# Mutating a nanobody against Legionella VirK

The target is the VirK protein from Legionella: MKKTVLSLMAAAAFSVQAAELASFPEVADAVSHGQVLSFVWSVKNCVSEMPLPDVTTSIQPNAIMLIAGQLVTASDRHFTLNDPFLPGTPAFGYSKFELTADGKAALKITLMRAADYSKVKEYSIQCHLGNGLNIFTAG

The starting nanobody, numbered sequentially along its chain: QVQLQESGGGLVQAGGSLRLSCAVSGITINDYLMYWYRQAPGKQRELVAIILKYDRTKYADSAKGRFTISRDNTKNTVYLQMDNLKPEDTAVYYCNASRISGNYWGQGTQVTVSS

Folding the sequences together gives this model.
């Protein structure tokens, strides 16, 4: 008797890709809908009082605020053993992010010793949305 | 003391051109993100153009193709070349130097485009 072979059609494989949020309204909307966001900092494209290294870092903050529809803030804390300013010493990096409605993006990083939270170094970095800070939905 | 001094505004007919200058003292403009904003009467201030690190530039949609931001680090001065001006470009234009440790504004220069 006849066997129906169901061809497994290759439906076009749609990969879920992160979408860049290129404007403050898009970012604010994503925050308002509880989307998980990745903040990608291309530090060399920013300005600071100190020379900046050629570093790209991707952070998914676990707490993001939209304040008065005009300010997005976020923060993150990470542990490290190999920070160049504290080689071989356990440290926390605390990052505070601010994005204003005109696209100005600020990052403040505080490096602290893990043993007692004493501050070692602070960095302040000013970037712009789309240049130095790119924000993506997680997909 | 940080000072940003805009100049080059004035009255111009539609289709004309103006070049704005922002002379800066007290800071080095290459250490800051440099912006041009504008504000028409009764409107919110809006971004016009940005000159970023390595002289990368960005423009508001209303300015693309008509306006060009540039800078001269030896004169510590930022420029906005405005071509093909339209009546809707009428506004006070402001220069801004921005970094977390300092956010400085000029007093503005009036641009008026007559039809």
């Amino acid at each position: 008797m006849k066997k129906t072979v169901l061809s497994l059609m290759a439906a076009a494989a749609f990969s879920v890709q992160a979408a860049e949020l290129a404007s403050f309204p898009e970012v604010a909307d994503a925050v308002s809908h509880g989307q998980v966001l990745s903040f990608v900092w291309s530090v060399k494209n920013c300005v600071s009082e100190m020379p900046l290294p050629d570093v790209t870092t991707s952070i998914q903050p676990n707490a993001i605020m939209l304040i008065a529809g005009q300010l997005v803030t976020a923060s993150d804390r990470h542990f490290t053993l190999n920070d160049p300013f504290l080689p071989g010493t356990p440290a926390f990096g605390y990052s505070k992010f601010e994005l204003t409605a005109d696209g100005k993006a600020a990052l403040k990083i505080t490096l602290m010793r893990a043993a007692d939270y004493s501050k070692v170094k602070e960095y302040s970095i000013q970037c712009h949305l789309g240049n130095g800070l790119n924000i993506f939905t997680a997909g | 003391q940080v000072q940003l001094q805009e100049s080059g505004g004035g009255l111009v007919q539609a289709g004309g051109s103006l070049r704005l200058s922002c002379a800066v003292s007290g800071i080095t403009i290459n250490d800051y993100l440099m912006y041009w904003y504008r504000q028409a009467p009764g409107k919110q201030r809006e971004l016009v153009a940005i000159i970023l690190k390595y002289d990368r530039t960005k423009y508001a949609d209303s300015a693309k193709g008509r306006f060009t931001i540039s800078r001269d680090n030896t004169k510590n001065t930022v420029y906005l070349q405005m071509d093909n001006l339209k009546p809707e470009d009428t506004a006070v234009y402001y220069c801004n130097a921005s970094r977390i440790s300092g956010n400085y504004w000029g007093q503005g220069t009036q641009v008026t485009v007559s039809s």

None of these binders has been made or tested, so every structure and binding effect described here is a prediction.

## N103D

The predicted outcome of N103D is a gain in binding. The binder's N103, in CDR3, only grazes K104 on a target strand, whereas aspartate forms a salt bridge with it. The two side chains are almost the same size, so the added negative charge is the likely source of the gain. This mutant becomes the current lead.

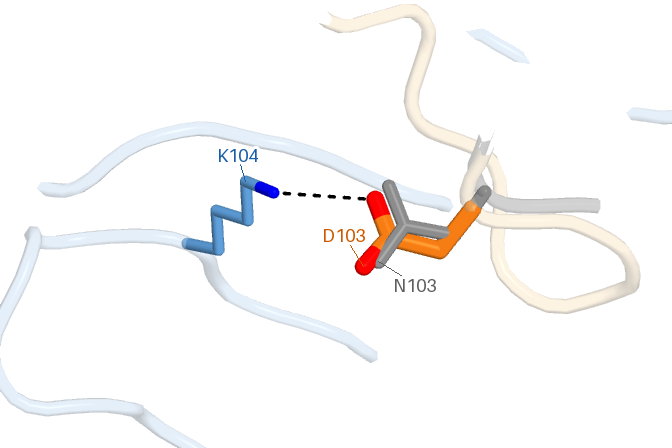
N103D beside target K104, with the old side chain in gray, the new one in orange and target residues in blue. In every panel, a dashed line is a polar contact in that particular model; the discussion ignores those that don't recur across predictions.

## I50T

In the computational screen, I50T leaves predicted binding about unchanged. I50 in CDR2 rests against target H128. The smaller threonine hardly reaches it, but binder L52 now touches that histidine and may compensate. The lead keeps I50.

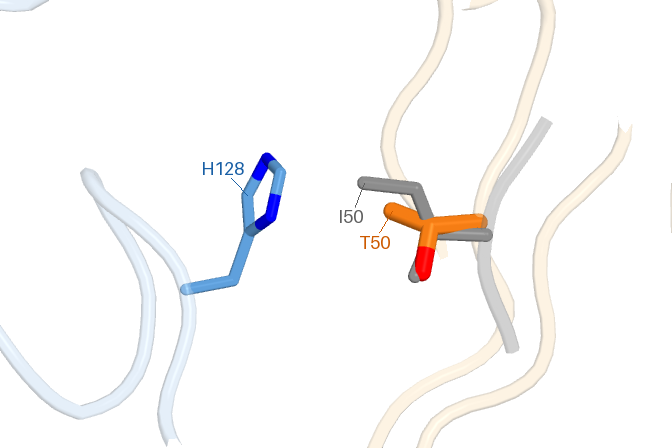
I50T with target H128.

## R56K and R99K

Following R56K and R99K, the binder is expected to bind about as strongly as the current lead. In CDR2, R56 hydrogen-bonds to target N45, while lysine merely brushes N45 and N131. In CDR3, K99 keeps the arginine's salt bridge to target E49 and its contact with V47, but loses S48. Both swaps preserve charge, which may be why the pair is tolerated. Neither is kept.

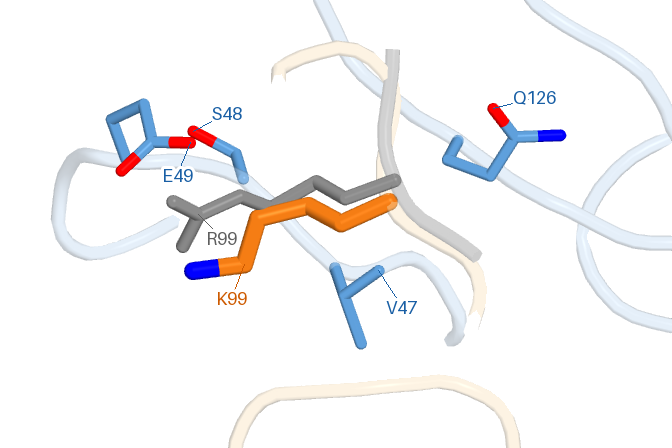
R99K with target V47, S48, E49 and Q126.

## S98R

With S98R in place, the target is predicted to be engaged far worse than by the current lead. S98 in CDR3 lies against target K104. The mutant cannot be placed reliably on the target, so its contacts are unknown. A long, positive side chain could plausibly crowd and repel the lysine, and S98 stays.

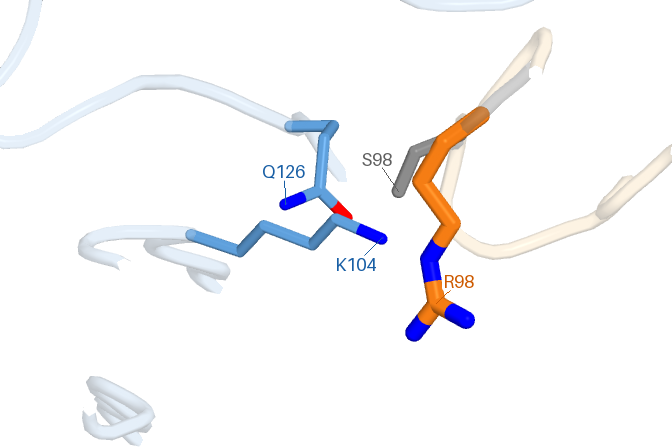
S98R with target K104 and Q126.

## S101L and D103N

If S101L and D103N are introduced in CDR3, the computed verdict is a large impairment. Leucine still touches target E49 but cannot make the serine's hydrogen bond to it. D103N undoes the first mutation and gives up the salt bridge to target K104, which probably explains part of the loss. The leucine's own share is not isolated, and both are dropped.

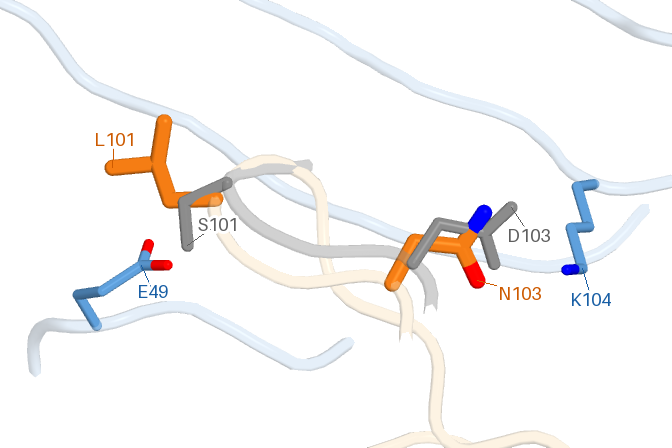
S101L and D103N with target E49 and K104.

## Y54L

The outcome of Y54L is a predicted loss of binding. In the current lead, this CDR2 tyrosine lightly touches target K44 and N45, while leucine makes no lasting contact. Next door, binder K53 gains a contact with target V47 but loses its hydrogen bond to the C46 backbone. The tyrosine may help position this stretch of CDR2, and it is retained.

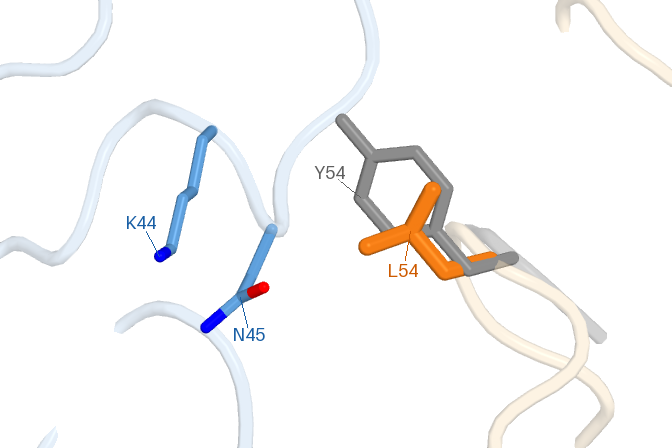
Y54L with target K44 and N45.

## L52Y and D103G

L52Y together with D103G is predicted to weaken binding greatly. In the current lead, L52 in CDR2 sits against target N131 and D103 pairs with target K104. The mutant has no trustworthy modelled arrangement. Glycine cannot form a salt bridge, and tyrosine may be too bulky, but the two effects cannot be separated. Neither is carried forward.

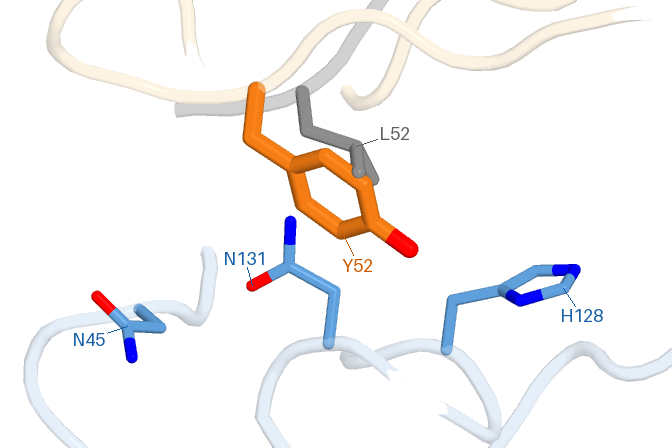
L52Y with target N45, H128 and N131.

## N96S

Following N96S, the binder is expected to bind more weakly. N96, at the base of CDR3, hydrogen-bonds to target K104. Serine is also polar but seems too short to reach, and it holds no stable contact with the target. Binder K53 picks up target V47, apparently without making up the difference. N96 stays.

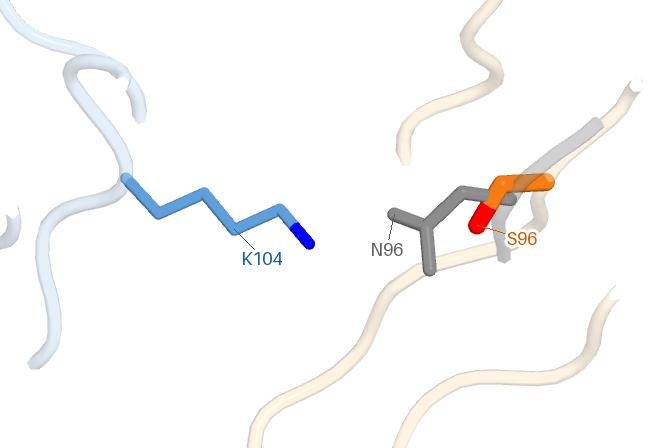
N96S with target K104.

## G102S

With G102S in place, the modelled binder engages the target about as well as the current lead. Neither glycine nor serine makes a persistent target contact from this CDR3 position, so the added hydroxyl seems to have little to gain or disturb. The lead is unchanged.

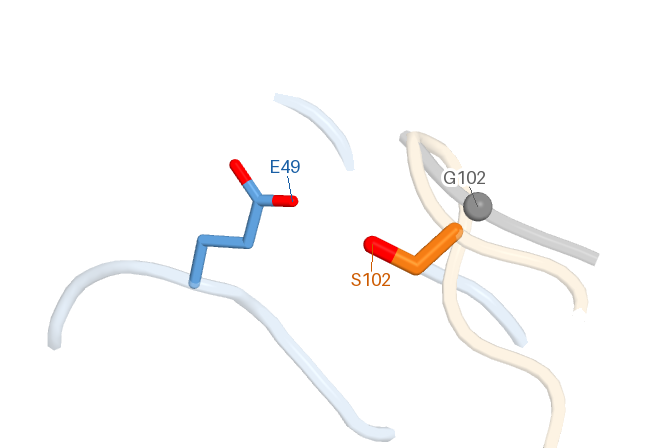
G102S with target E49.

## L52Q and I100L

If L52Q and I100L are introduced, the predicted verdict is severe impairment. The lead's L52 contacts target N131, and I100 in CDR3 lies on the target's strands at A106 and S124. No dependable complex emerges for the mutant. Glutamine makes a nonpolar position polar, and leucine moves the side chain's branch away from the backbone; either could be responsible. Both are discarded.

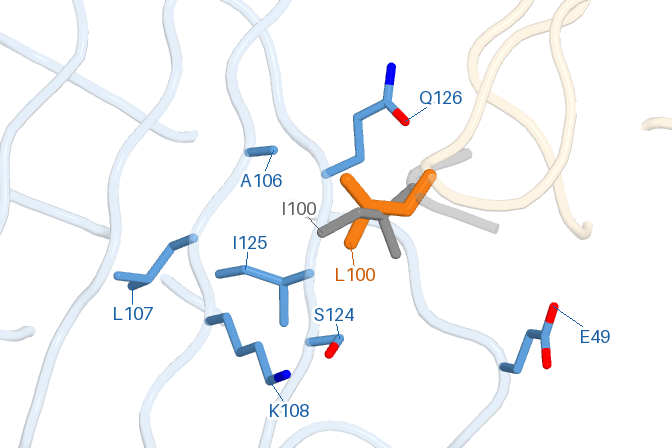
I100L with target E49, A106, K108 and the S124–Q126 stretch.

## I100K

The predicted outcome of I100K is a large loss of binding. Lysine keeps the isoleucine's contacts with target A106 and S124, and adds a salt bridge to target E98 and a backbone hydrogen bond to Q126. These contacts do not explain the result. One possibility is that the site suits a compact, nonpolar side chain better than a flexible, charged one. The lead keeps I100.

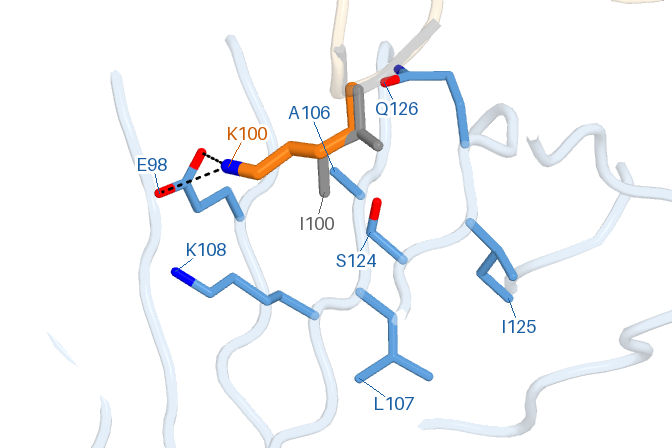
I100K with target E98, A106, K108 and the S124–Q126 stretch.

## Y35R and L52K

In the screen, Y35R with L52K is predicted to weaken binding sharply. Y35 in CDR1 lies against target K104 and H128 and hydrogen-bonds to the histidine, while L52 touches target N131. How the mutant would sit is uncertain. It loses an aromatic ring and gains positive charge near target K104, which could be costly, but neither mutation is tested alone. Both are dropped.

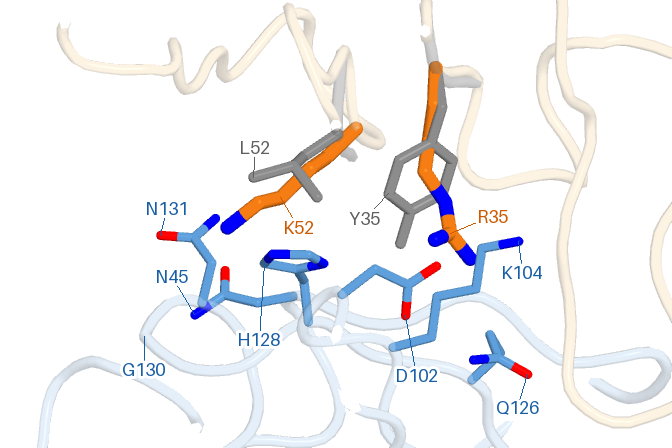
Y35R and L52K laid onto the earlier design's pose, with target residues including K104, H128 and N131.

## D31W

Following D31W, the binder is predicted to bind more weakly. D31 in CDR1 just skims target V47. Tryptophan extends toward S48 and E49 as well, but touches all of them only faintly, so the contacts offer no clear cause. The large ring may be awkward at this edge of the interface, and it is not kept.

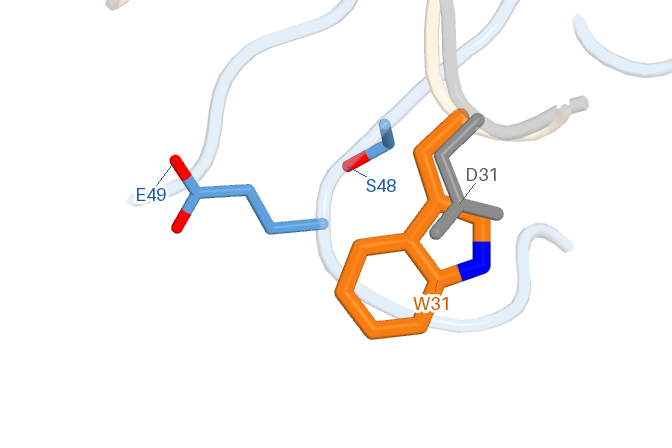
D31W with target S48 and E49.

## I100V

With I100V in place, the target is predicted to be engaged better than by the current lead. Valine keeps the contacts with target A106 and S124, and also rests against Q126 and makes a backbone hydrogen bond to it. Binder K53 gains contacts with target C46 and V47.

Valine is branched next to the backbone like isoleucine but is one carbon smaller, which may let CDR3 settle more closely on the strand. The hydrogen bond is unlikely to be the whole reason, since the lysine mutant has it too. This mutant becomes the current lead.

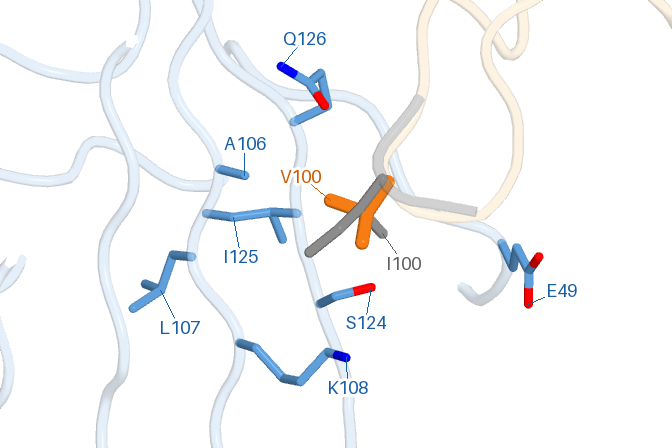
I100V with target E49, A106, K108 and the S124–Q126 stretch.

## D31A

If D31A is introduced, the computed verdict is essentially no change. Alanine skims target V47 just as aspartate does. The negative charge therefore seems dispensable, which suggests that the trouble with tryptophan is its bulk. The lead keeps D31.

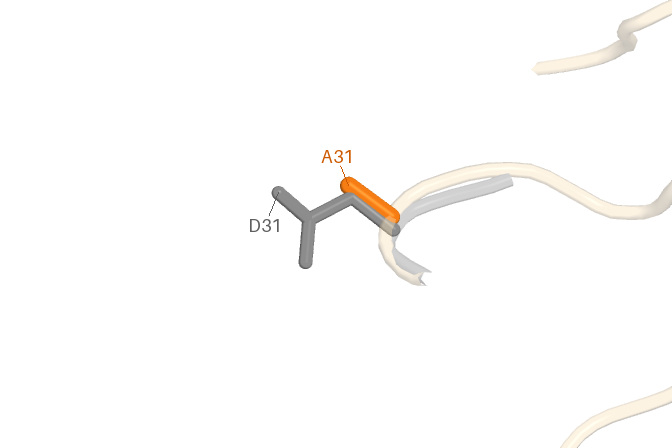
D31A, with no target residue close enough to be drawn.

## I50G and S101G

The outcome of I50G with S101G is a predicted gain in binding. Removing these side chains costs the contact between I50 and target H128, and the hydrogen bond between S101 and target E49. Binder R99 also loses its salt bridge to E49, and K53 its side-on contacts with target C46 and V47. In return, framework residue Y37 meets target K104, and L52 meets H128.

The contacts do not readily account for a gain. Glycine's small size and flexibility may let the binder reseat itself, though neither mutation can be credited alone. Both enter the current lead.

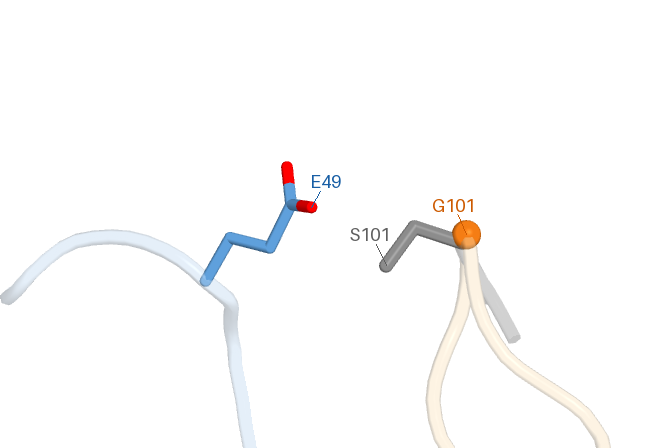
S101G with target E49.

## D31K and L33F

The screen predicts that D31K with L33F, both in CDR1, weakens binding. K31 only brushes target V47, as aspartate does. L33 lies against target V47, Q126 and C127, and phenylalanine extends this to C46 and H128. Binder K53 gains a hydrogen bond to the target's K44 backbone, and V100 touches target I125 but loses its backbone hydrogen bond to Q126. The larger ring may shift CDR3, although the charge reversal could also contribute. Neither is kept.

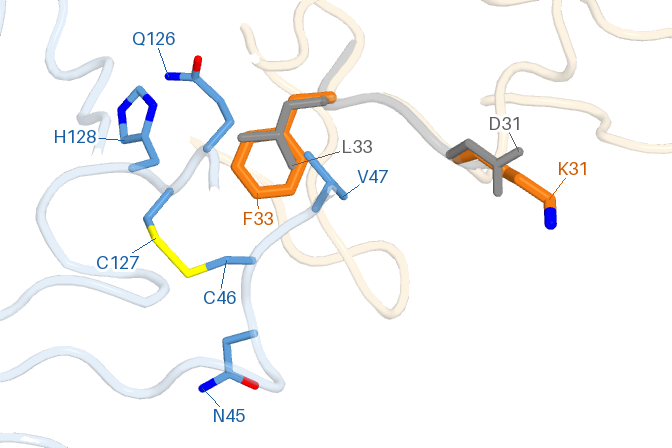
L33F and D31K with target N45, C46, V47, Q126, C127 and H128.

## S98Y

Following S98Y, the binder is expected to bind more weakly. Tyrosine keeps the serine's contact with target K104 and adds Q126. In the framework, Y37 gains a hydrogen bond to K104 and L47 touches target D102, but binder D103 loses its salt bridge to K104. Taken with S98R, this suggests that bulk at position 98 disturbs the arrangement around the lysine. S98 stays.

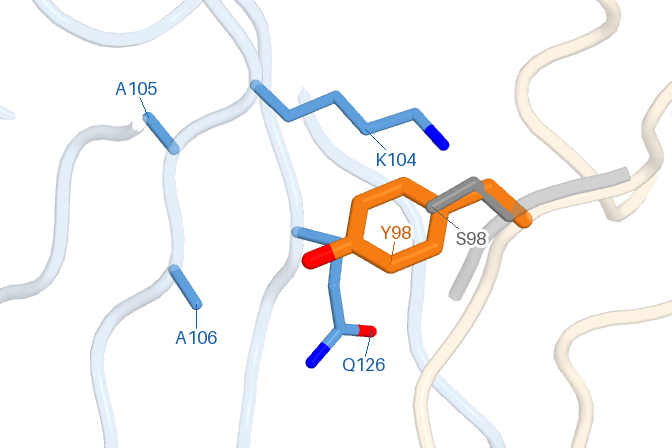
S98Y with target K104, A105, A106 and Q126.

## The final design

The best design overall carries I50G, I100V, S101G and N103D. It is predicted to bind far better than the starting nanobody, and its interface is modelled with confidence.

Its sequence: QVQLQESGGGLVQAGGSLRLSCAVSGITINDYLMYWYRQAPGKQRELVAGILKYDRTKYADSAKGRFTISRDNTKNTVYLQMDNLKPEDTAVYYCNASRVGGDYWGQGTQVTVSS

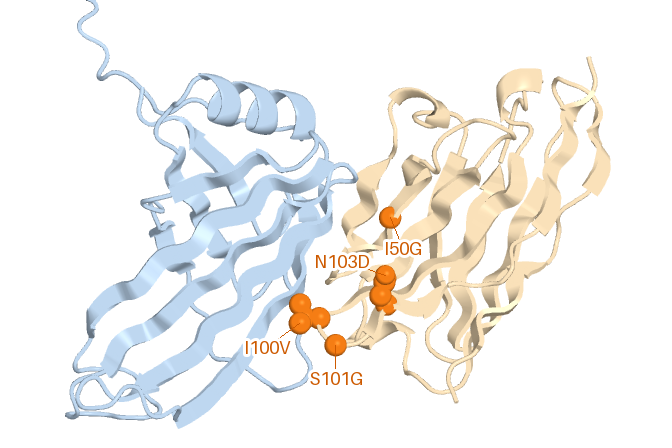
The whole final complex, with the target in pale blue, the binder in pale orange and the side chains that differ from the start as orange spheres.

## What VirK wants from a binder

The predictions favor a binder built around target K104, with an aspartate at 103 for a salt bridge, an asparagine at 96 for a hydrogen bond and a small serine at 98. Binder Y35 and Y37 flank the same lysine and hydrogen-bond to target H128 and D102, respectively.

On the target strand from S124 to H128, they favor modest nonpolar side chains. Valine is the best residue tried at binder position 100, and L33 and L52 remain leucines, although their replacements are only tested in pairs. Toward the target's K44–E49 loop, tyrosine is preferred to leucine at 54, and it joins K53 and R56 in hydrogen-bonding to the loop. Glycines at 50 and 101 are favored together, even at the cost of polar contacts with target E49. Positions 31 and 102 tolerate alanine and serine, respectively.

The predictions argue against bulk at 98, tryptophan at 31, lysine at 100 and changes that break the binder's polar links to target K104. Extra contacts alone are a poor guide, since several larger side chains touch more of the target yet are predicted to bind less well.